# Designing an antibody Fv against a Ruminococcus DUF2577 family protein

Target, a DUF2577 family protein from Ruminococcus (possibly a single domain of it): MSDASSIKALFQSLIPSQLSIITARVTSASPLKCVSCNNEKLQISSGSLIVPNHLKKHTETVNFFIDNKNYKDVKMTIDSSLKVNDIVLLLYLEQKSKFLVIGKGG

Starting Fv, numbered sequentially along each chain: VH: EVQLQESGPSLVKPSQTLSLTCSVTGDSVTNDDWSWIRKFPGNKLEYMGYIDDDGDTEYHPSLKSRISITRDTSKNQYYLQLNSVTTEDTATYYCASHTGDVWGAGTTVTVSS VL: DIVLTQSPATLSVTPGDSVSLSCRASQSVLYKLHWYQQKSHESPRLLIKYANKLESGIPSRFSGSGSGTDFTLSINSVETEDFGMYFCQQRFDHPLTFGGGTKLEIK

Backbone model:
């Protein structure tokens, strides 16, 4: 009995923390706020959200080819900023007790 | 084994700045996220904020205008500053790992004339 | 802010009794709830992570259950060293908040 209980406890300790991914809808862009798509009472405030840089307004240097012409070292402004009613995927980070915005959904 | 120890004054006058130090041993201050928590008379706990492994901070909204959490990697310490204190800031102050598994012993700070 | 209401405020028991402590959240926190013990003149000690995961080094007489808004800490056969304060903490949304505590005391 005790050996079986000890073995069960050992195996349970080896199971990784439950991965928490939720789909949420942006309800405010500034400050950023979200609600879970599956439960509108599950609100997530700006202090609990980490937004990666690619989901913010930023610039990139690109090369492209248009109409048989090469354009080199062109600065392109990319604005993938989150807007009200965007659907996002959130990954809970246990270490920080925050949700990382991992991407926009459809 | 990670150990945390708070240090600082036990008495601070109203309107002054409360400054506390947490000394971290057994790990680098840059290898984890670190928080400050306080316990008021009457056993009410309040999470104050934290500093992460990159040095970024997050603060309780009610304290945001007067709190600062910083660190010194060469001394392996992190710090609490709380500006413009009042008697309502009288509490026992704890440093802790942000995940809550390691706590310092706590230091009691009284704010009084 | 998410409010955590712990009940009862005080629970008086004899060593050997089994007890349950309640924590209710003002909104769902899923399972993002921790339990802490604080004995007199000591710092808080993490007992249970994420509703039901026993922290390393904590006796197996402690267990946690619940999700959403209703959570329970259970102590099977209370020992004399178990008397003290018990706090729940939600870790779902900032600011992180604690319950008001339950005092477990000897009858």
């Amino acid at each position: 009995m005790s050996d079986a209980s000890s073995i069960k406890a050992l195996f349970q300790s080896l199971i990784p923390s439950q991965l928490s991914i939720i789909t949420a809808r942006v309800t405010s862009a500034s400050p950023l706020k979200c609600v879970s798509c599956n439960n509108e009472k599950l609100q997530i405030s700006s202090g609990s959200l980490i937004v990666p840089n690619h989901l913010k307004k930023h610039t990139e240097t690109v090369n492209f080819f248009i109409d048989n012409k090469n354009y080199k070292d062109v600065k392109m402004t990319i604005d993938s900023s989150l807007k009200v009613n965007d659907i996002v995927l959130l990954l809970y980070l246990e270490q920080k007790s925050k949700f990382l915005v991992i991407g926009k959904g459809g | 084994e990670v150990q945390l120890q708070e240090s600082g004054p036990s008495l601070v006058k109203p309107s002054q700045t409360l400054s506390l130090t947490c000394s971290v041993t057994g790990d680098s201050v840059t290898n984890d996220d670190w928080s400050w928590i306080r316990k008021f008379p009457g056993n009410k706990l309040e999470y104050m904020g934290y500093i992460d492994d990159d040095g970024d901070t997050e603060y309780h909204p009610s304290l945001k205008s007067r709190i600062s959490i910083t660190r010194d990697t060469s001394k392996n310490q992190y710090y609490l500053q709380l500006n413009s204190v009042t008697t309502e800031d009288t509490a026992t102050y704890y440093c802790a790992s942000h995940t809550g598994d390691v706590w310092g012993a706590g230091t009691t700070v009284t704010v009084s004339s | 802010d998410i409010v955590l209401t712990q009940s009862p405020a005080t629970l008086s028991v004899t060593p050997g009794d089994s007890v349950s402590l309640s924590c209710r959240a003002s909104q769902s926190v899923l399972y993002k709830l921790h339990w802490y013990q604080q004995k007199s003149h000591e710092s808080p000690r993490l007992l249970i992570k994420y509703a039901n995961k026993l922290e390393s080094g904590i006796p197996s007489r402690f267990s946690g259950s619940g999700s959403g808004t209703d959570f329970t800490l259970s102590i099977n056969s209370v020992e004399t060293e178990d008397f003290g304060m018990y706090f729940c903490q939600q870790r779902f949304d900032h600011p992180l908040t604690f319950g008001g505590g339950t005092k477990l005391e000897i009858k």

All structures and binding effects described here are computed, not measured.

## VL R91N

VL R91, in CDR-L3, packs against and hydrogen-bonds to target S97, while its backbone hydrogen-bonds to target Y92. With asparagine here, predicted binding is weaker than for the starting design, which remains the reference.

The new residue still bonds to target S97, but the packing and the link to target Y92 are gone. CDR-L1 picks up contacts, while VH loses some with target Q95, K96 and K98. A plausible reading is that the shorter side chain fills this spot poorly and lets the Fv shift.

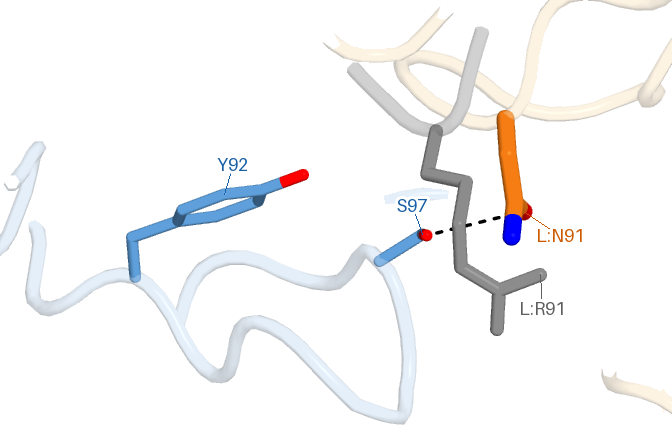
VL R91N beside target Y92 and S97, with the old side chain in gray, the new one in orange and target residues in blue. Each close-up shows one of several predicted models, with close polar atoms joined by dashes; some don't hold up in repeat predictions, and the text doesn't count them.

## VL R91K

Lysine retains the positive charge and much of the length of the arginine that rests on target S97. The result is a large predicted loss.

VL K91 hydrogen-bonds to target Y92 and S97 through its backbone only, and the same VH contacts disappear as with asparagine. Charge alone is evidently not enough. Both replacements lose the packing on target S97, which suggests that the shape and bonding of arginine's flat guanidinium group matter.

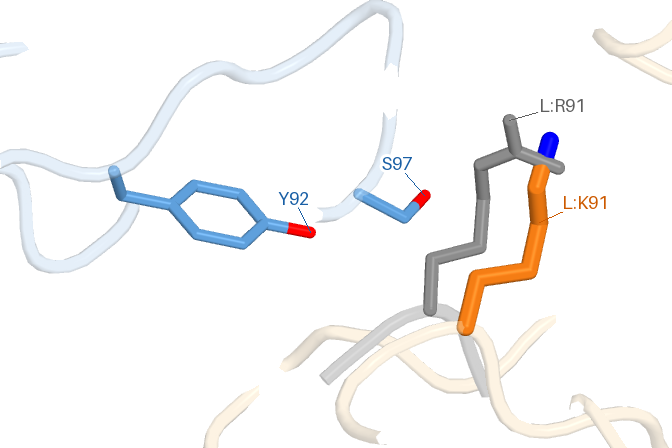
VL R91K shown with target Y92 and S97.

## VL Y31N

In CDR-L1, VL Y31 only grazes target Q18 and S20. Predicted affinity rises when it becomes asparagine, and this variant takes over as the reference.

VL N31 has no persistent contact with the target, and the packing of VL L96 on target S97 drops out of this model, so the contacts do not explain the gain. Perhaps a bulky ring with little to do at the rim is a mild hindrance.

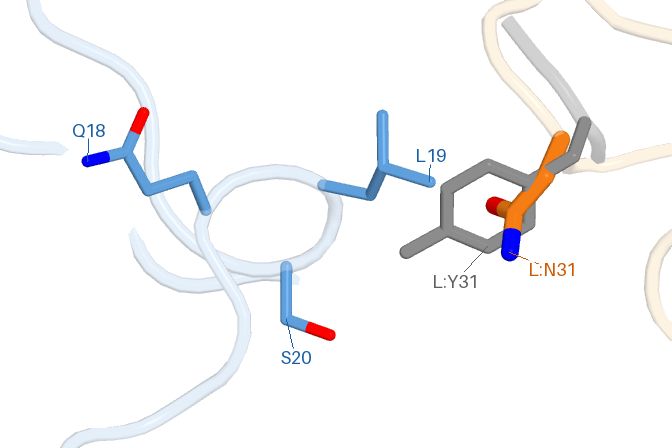
VL Y31N near target Q18, L19 and S20.

## VL D93N

VL D93, in CDR-L3, lies against target I44 and S45. It hydrogen-bonds to the backbone of target S45 and the hydroxyls of target S45 and S48. Swapping the acid for its amide leaves predicted binding essentially unchanged, and the reference keeps aspartate.

VL N93 bonds to the backbone of target Q43 and S45 and to the side chain of target S48. The negative charge therefore looks dispensable, provided a similarly sized polar group can engage this loop.

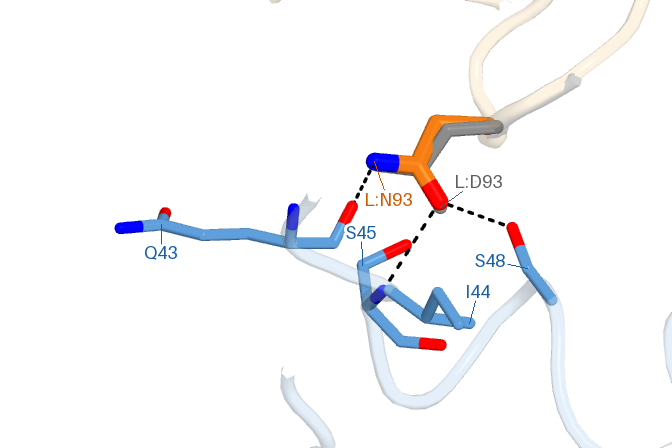
VL D93N with target Q43, I44, S45 and S48.

## VH D53E

VH D53, in CDR-H2, forms a salt bridge with target K96. The calculation is indifferent to lengthening it to glutamate, so the mutation is not carried forward.

VH E53 makes no lasting contact with the target. Losing the bridge probably costs little because VH D33 and D52 also pair with that lysine.

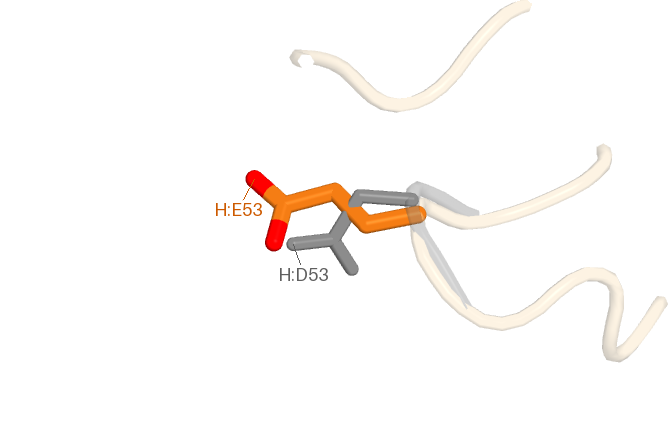
VH D53E, with the old binder laid onto the new pose and no target residue close enough to draw.

## VL F92L

The ring of VL F92, in CDR-L3, sits on a hydrophobic patch made of target L42, I44 and F99. Leucine is favored by the calculation and joins VL Y31N in the reference.

VL L92 keeps the packing on target L42 and F99 and gives up I44, while VL Q27 now rests against target Q43. The smaller, branched side chain may cover the patch while letting neighboring loops settle more comfortably. Touching more residues is not automatically an advantage.

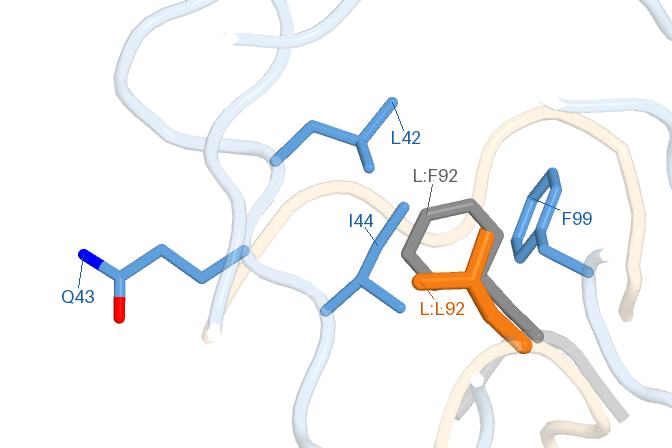
VL F92L against target L42, Q43, I44 and F99.

## VL L96V

VL L96, toward the end of CDR-L3, packs on target S97 in the current reference. Shortening it to valine makes predicted affinity fall sharply, and leucine stays.

Valine no longer holds a contact with the target. VH H98 now packs on target S97, but packing is lost between VH T99 and target Q95, VL Y50 and target Y92, and VL H94 and target S48. This position typically lies where VH and VL meet, so leucine may support the shape of the whole binding surface.

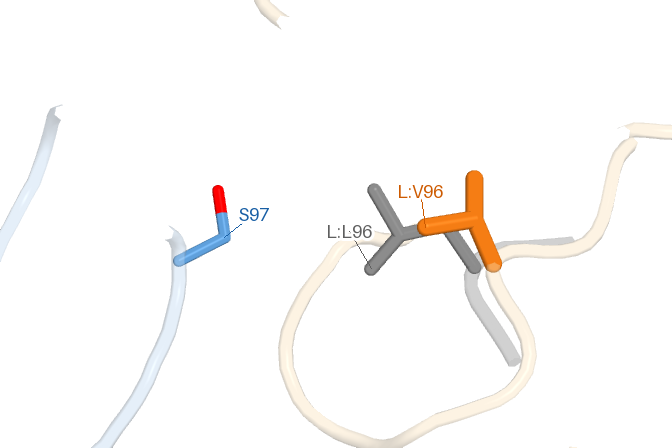
VL L96V next to target S97.

## VL D93Y

This mutation puts a large aromatic side chain in place of the aspartate that bonds to target S45 and S48. The variant is predicted to bind much worse than the reference.

VL Y93 packs on target L42 and makes none of the original hydrogen bonds. VL Q27 and S28 lose their packing on target Q43 and L42, and VH H98 loses its bond to the target K96 backbone. The ring is probably too big to sit where aspartate and asparagine do.

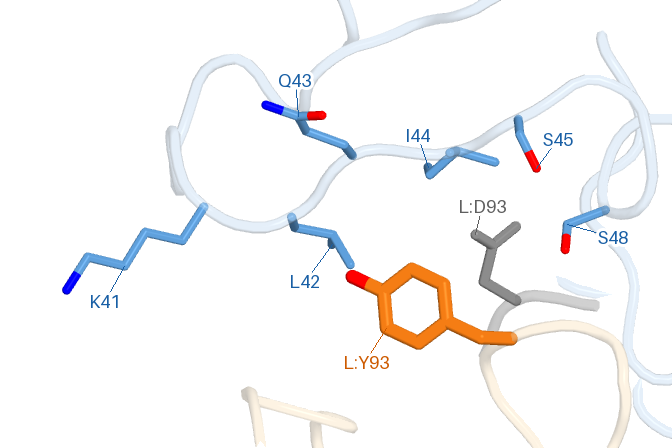
VL D93Y with target K41 through S45 and S48.

## VH D32N

VH D32, in CDR-H1, hydrogen-bonds to target Q95. With asparagine there is no clear predicted gain or loss, and the reference stands.

The bond survives, as it reasonably can when the partner is a neutral glutamine amide. Some CDR-L3 contacts rearrange around target S97 and L42, with no apparent net effect.

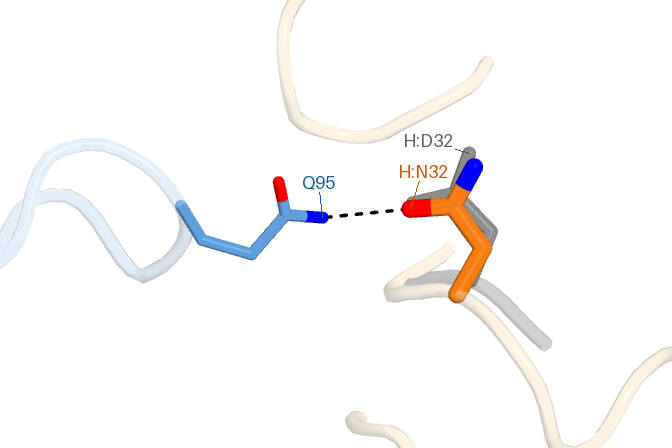
VH D32N beside target Q95.

## VL S28G

In the reference, VL S28 of CDR-L1 packs on target L42 and shares a backbone-to-backbone hydrogen bond with target K41. Predicted affinity holds level on going to glycine, which is not adopted.

VL G28 only brushes those target residues. Serine's contacts thus seem to be worth little.

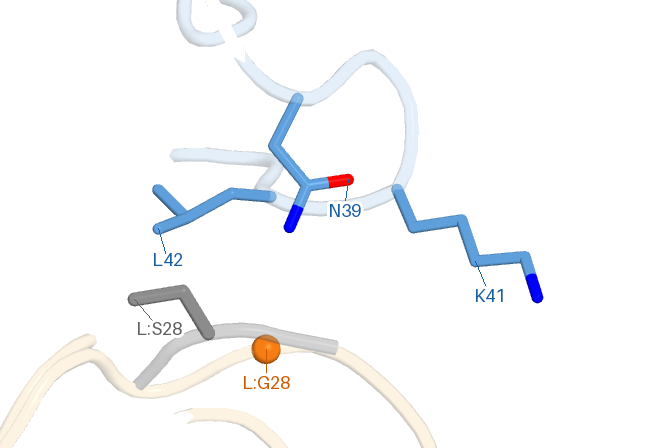
VL S28G near target N39, K41 and L42.

## VL D93F

Here the aspartate facing target S45 and S48 becomes phenylalanine, which has no polar group on its side chain. Predicted binding is far weaker.

The ring packs on target L42, Q43 and I44, but the hydrogen bonds vanish. As with tyrosine, VL Q27 and S28 lose their packing, and here VL Y50 also leaves target Y92. New contacts from VH D33 and VL H94 do not compensate. Hydrophobic surface appears to be a poor substitute for a compact polar fit.

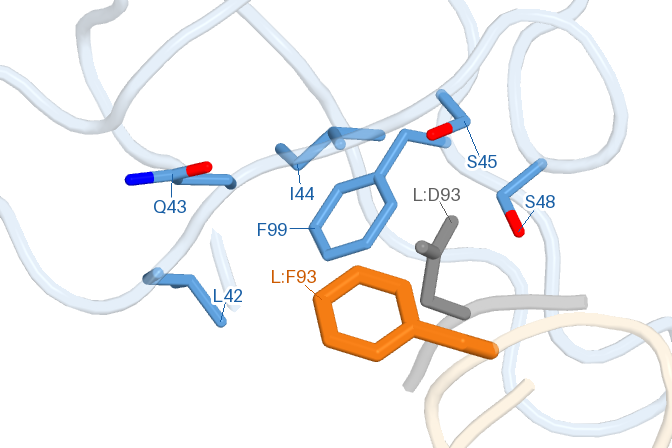
VL D93F with target L42 through S45, S48 and F99.

## VL S28P

Proline replaces the serine that touches target L42 and bonds to the backbone of target K41. This gives a predicted gain, so the reference now carries VL S28P/Y31N/F92L.

VL P28 packs on both target K41 and L42, and the backbone bond is gone. Glycine also gave up that bond without a penalty. Proline probably does better because it adds nonpolar surface and restricts the loop's flexibility, neither of which glycine offers.

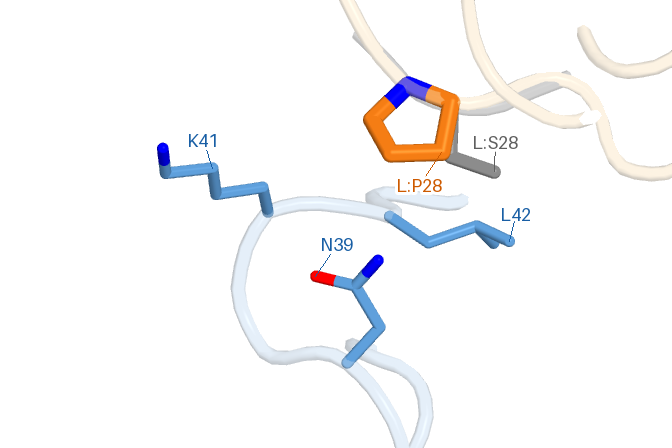
VL S28P alongside target N39, K41 and L42.

## VH D32A

Alanine removes the carboxylate with which VH D32 hydrogen-bonds to target Q95. The variant is predicted to bind about as well as the reference, which retains aspartate.

VH A32 has no stable contact with the target. Together with the asparagine result, this suggests that neither the charge nor the bond contributes much.

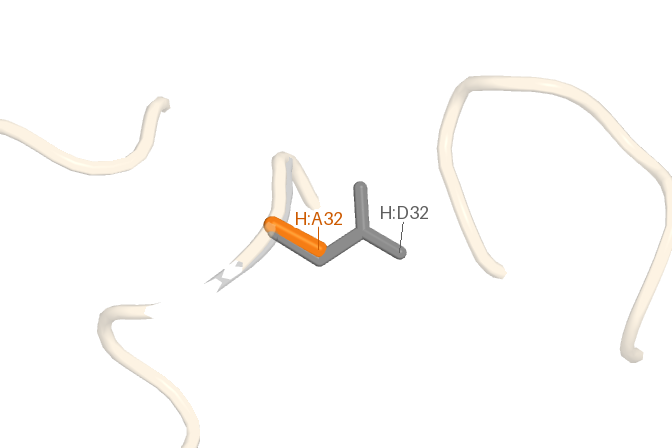
VH D32A, with the old binder superposed on the new pose and no target residue within drawing range.

## VL D93P

Proline is introduced in CDR-L3, replacing the aspartate that packs on target I44 and bonds to target S45 and S48. The calculation strongly disfavors it.

VL P93 makes only a glancing contact with target S48, and neighboring VL H94 loses its backbone bond to target S45. Proline cannot supply the polar bonds and may also distort the loop. Since it is small, bulk cannot be the whole story here: the missing hydrogen bonds are what it shares with both aromatic variants.

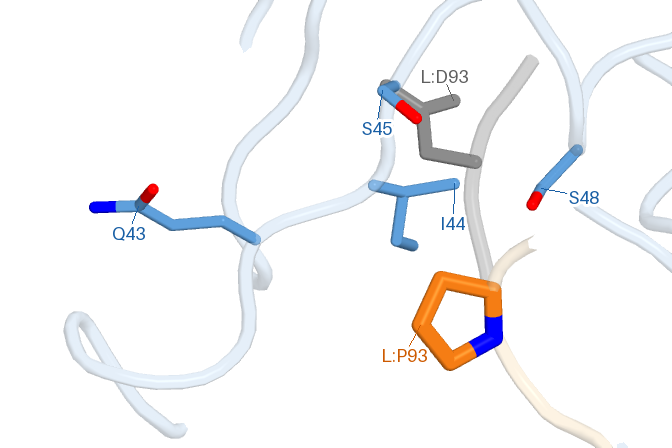
VL D93P with target Q43, I44, S45 and S48.

## VL Y50F

VL Y50, in CDR-L2, packs on target Y92 and E94. Removing its hydroxyl makes no appreciable difference to predicted affinity, and tyrosine remains in the reference.

Phenylalanine packs on the same residues, so the ring seems to be the useful part.

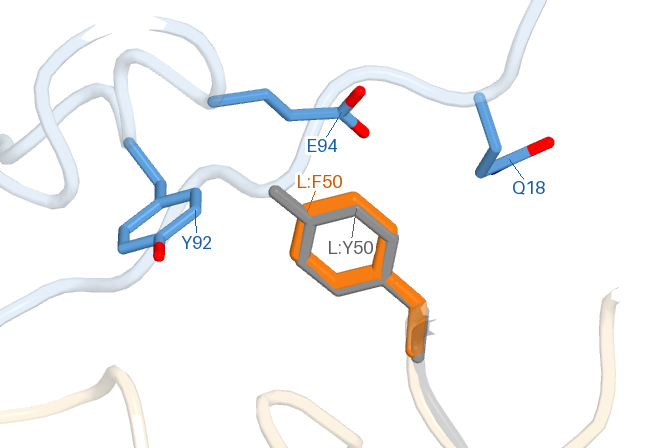
VL Y50F near target Q18, Y92 and E94.

## VH D33L

VH D33, in CDR-H1, is salt-bridged to target K96. With leucine in its place, predicted binding is neither clearly stronger nor weaker, and the reference is unchanged.

VL contacts are undisturbed, while VH L33 packs on target Q95 and K96. VH D53 loses its salt bridge too, VH D32 releases target Q95, and VH Y50 trades packing on target K98 for a bond to the target K96 backbone. The new packing, plausibly against the lysine's aliphatic stem, may offset the lost polar contacts.

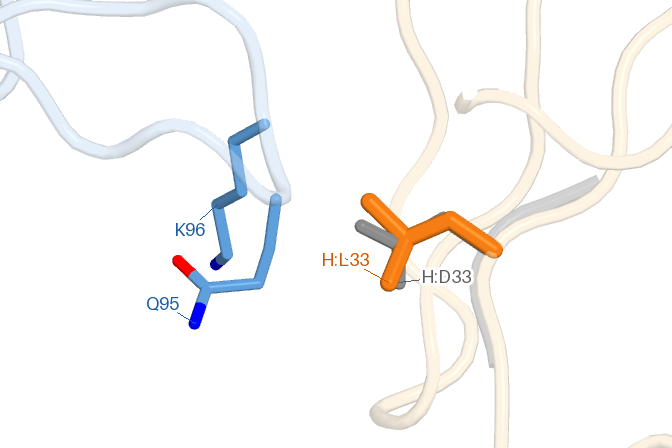
VH D33L beside target Q95 and K96.

## The resulting design

The best design overall is VL S28P/Y31N/F92L, with VH unaltered. It is predicted to bind far better than the starting Fv, and its interface is modelled with confidence.

Final sequence: VH: EVQLQESGPSLVKPSQTLSLTCSVTGDSVTNDDWSWIRKFPGNKLEYMGYIDDDGDTEYHPSLKSRISITRDTSKNQYYLQLNSVTTEDTATYYCASHTGDVWGAGTTVTVSS VL: DIVLTQSPATLSVTPGDSVSLSCRASQPVLNKLHWYQQKSHESPRLLIKYANKLESGIPSRFSGSGSGTDFTLSINSVETEDFGMYFCQQRLDHPLTFGGGTKLEIK

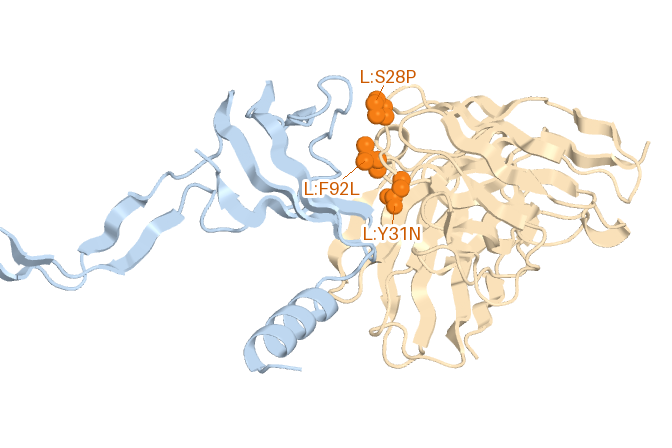
The whole final complex, with the target in pale blue, the binder in pale orange and the side chains that differ from the start as orange spheres.

## What the predictions favor against this target

CDR-L3 appears to carry the interface. Around target S97, the predictions favor arginine at VL 91 and leucine at VL 96. Against target S45 and S48, they favor a compact hydrogen-bonding residue at VL 93, either aspartate or asparagine.

The region around target L42 prefers modestly sized nonpolar side chains: leucine at VL 92, which also reaches target F99, and proline at VL 28. Asparagine is favored over tyrosine at VL 31 on the rim, and either tyrosine or phenylalanine serves at VL 50, against target Y92 and E94.

VH meets target Q95, K96 and K98, largely through acidic residues, but the individual mutations at VH 32, 33 and 53 barely move the predictions. The salt bridges from VH D52 and E58 are untested.

The changes to avoid, by these calculations, are aromatics or proline at VL 93, lysine or asparagine at VL 91, and valine at VL 96. Even a conservative-looking swap in this loop can bring a large predicted loss.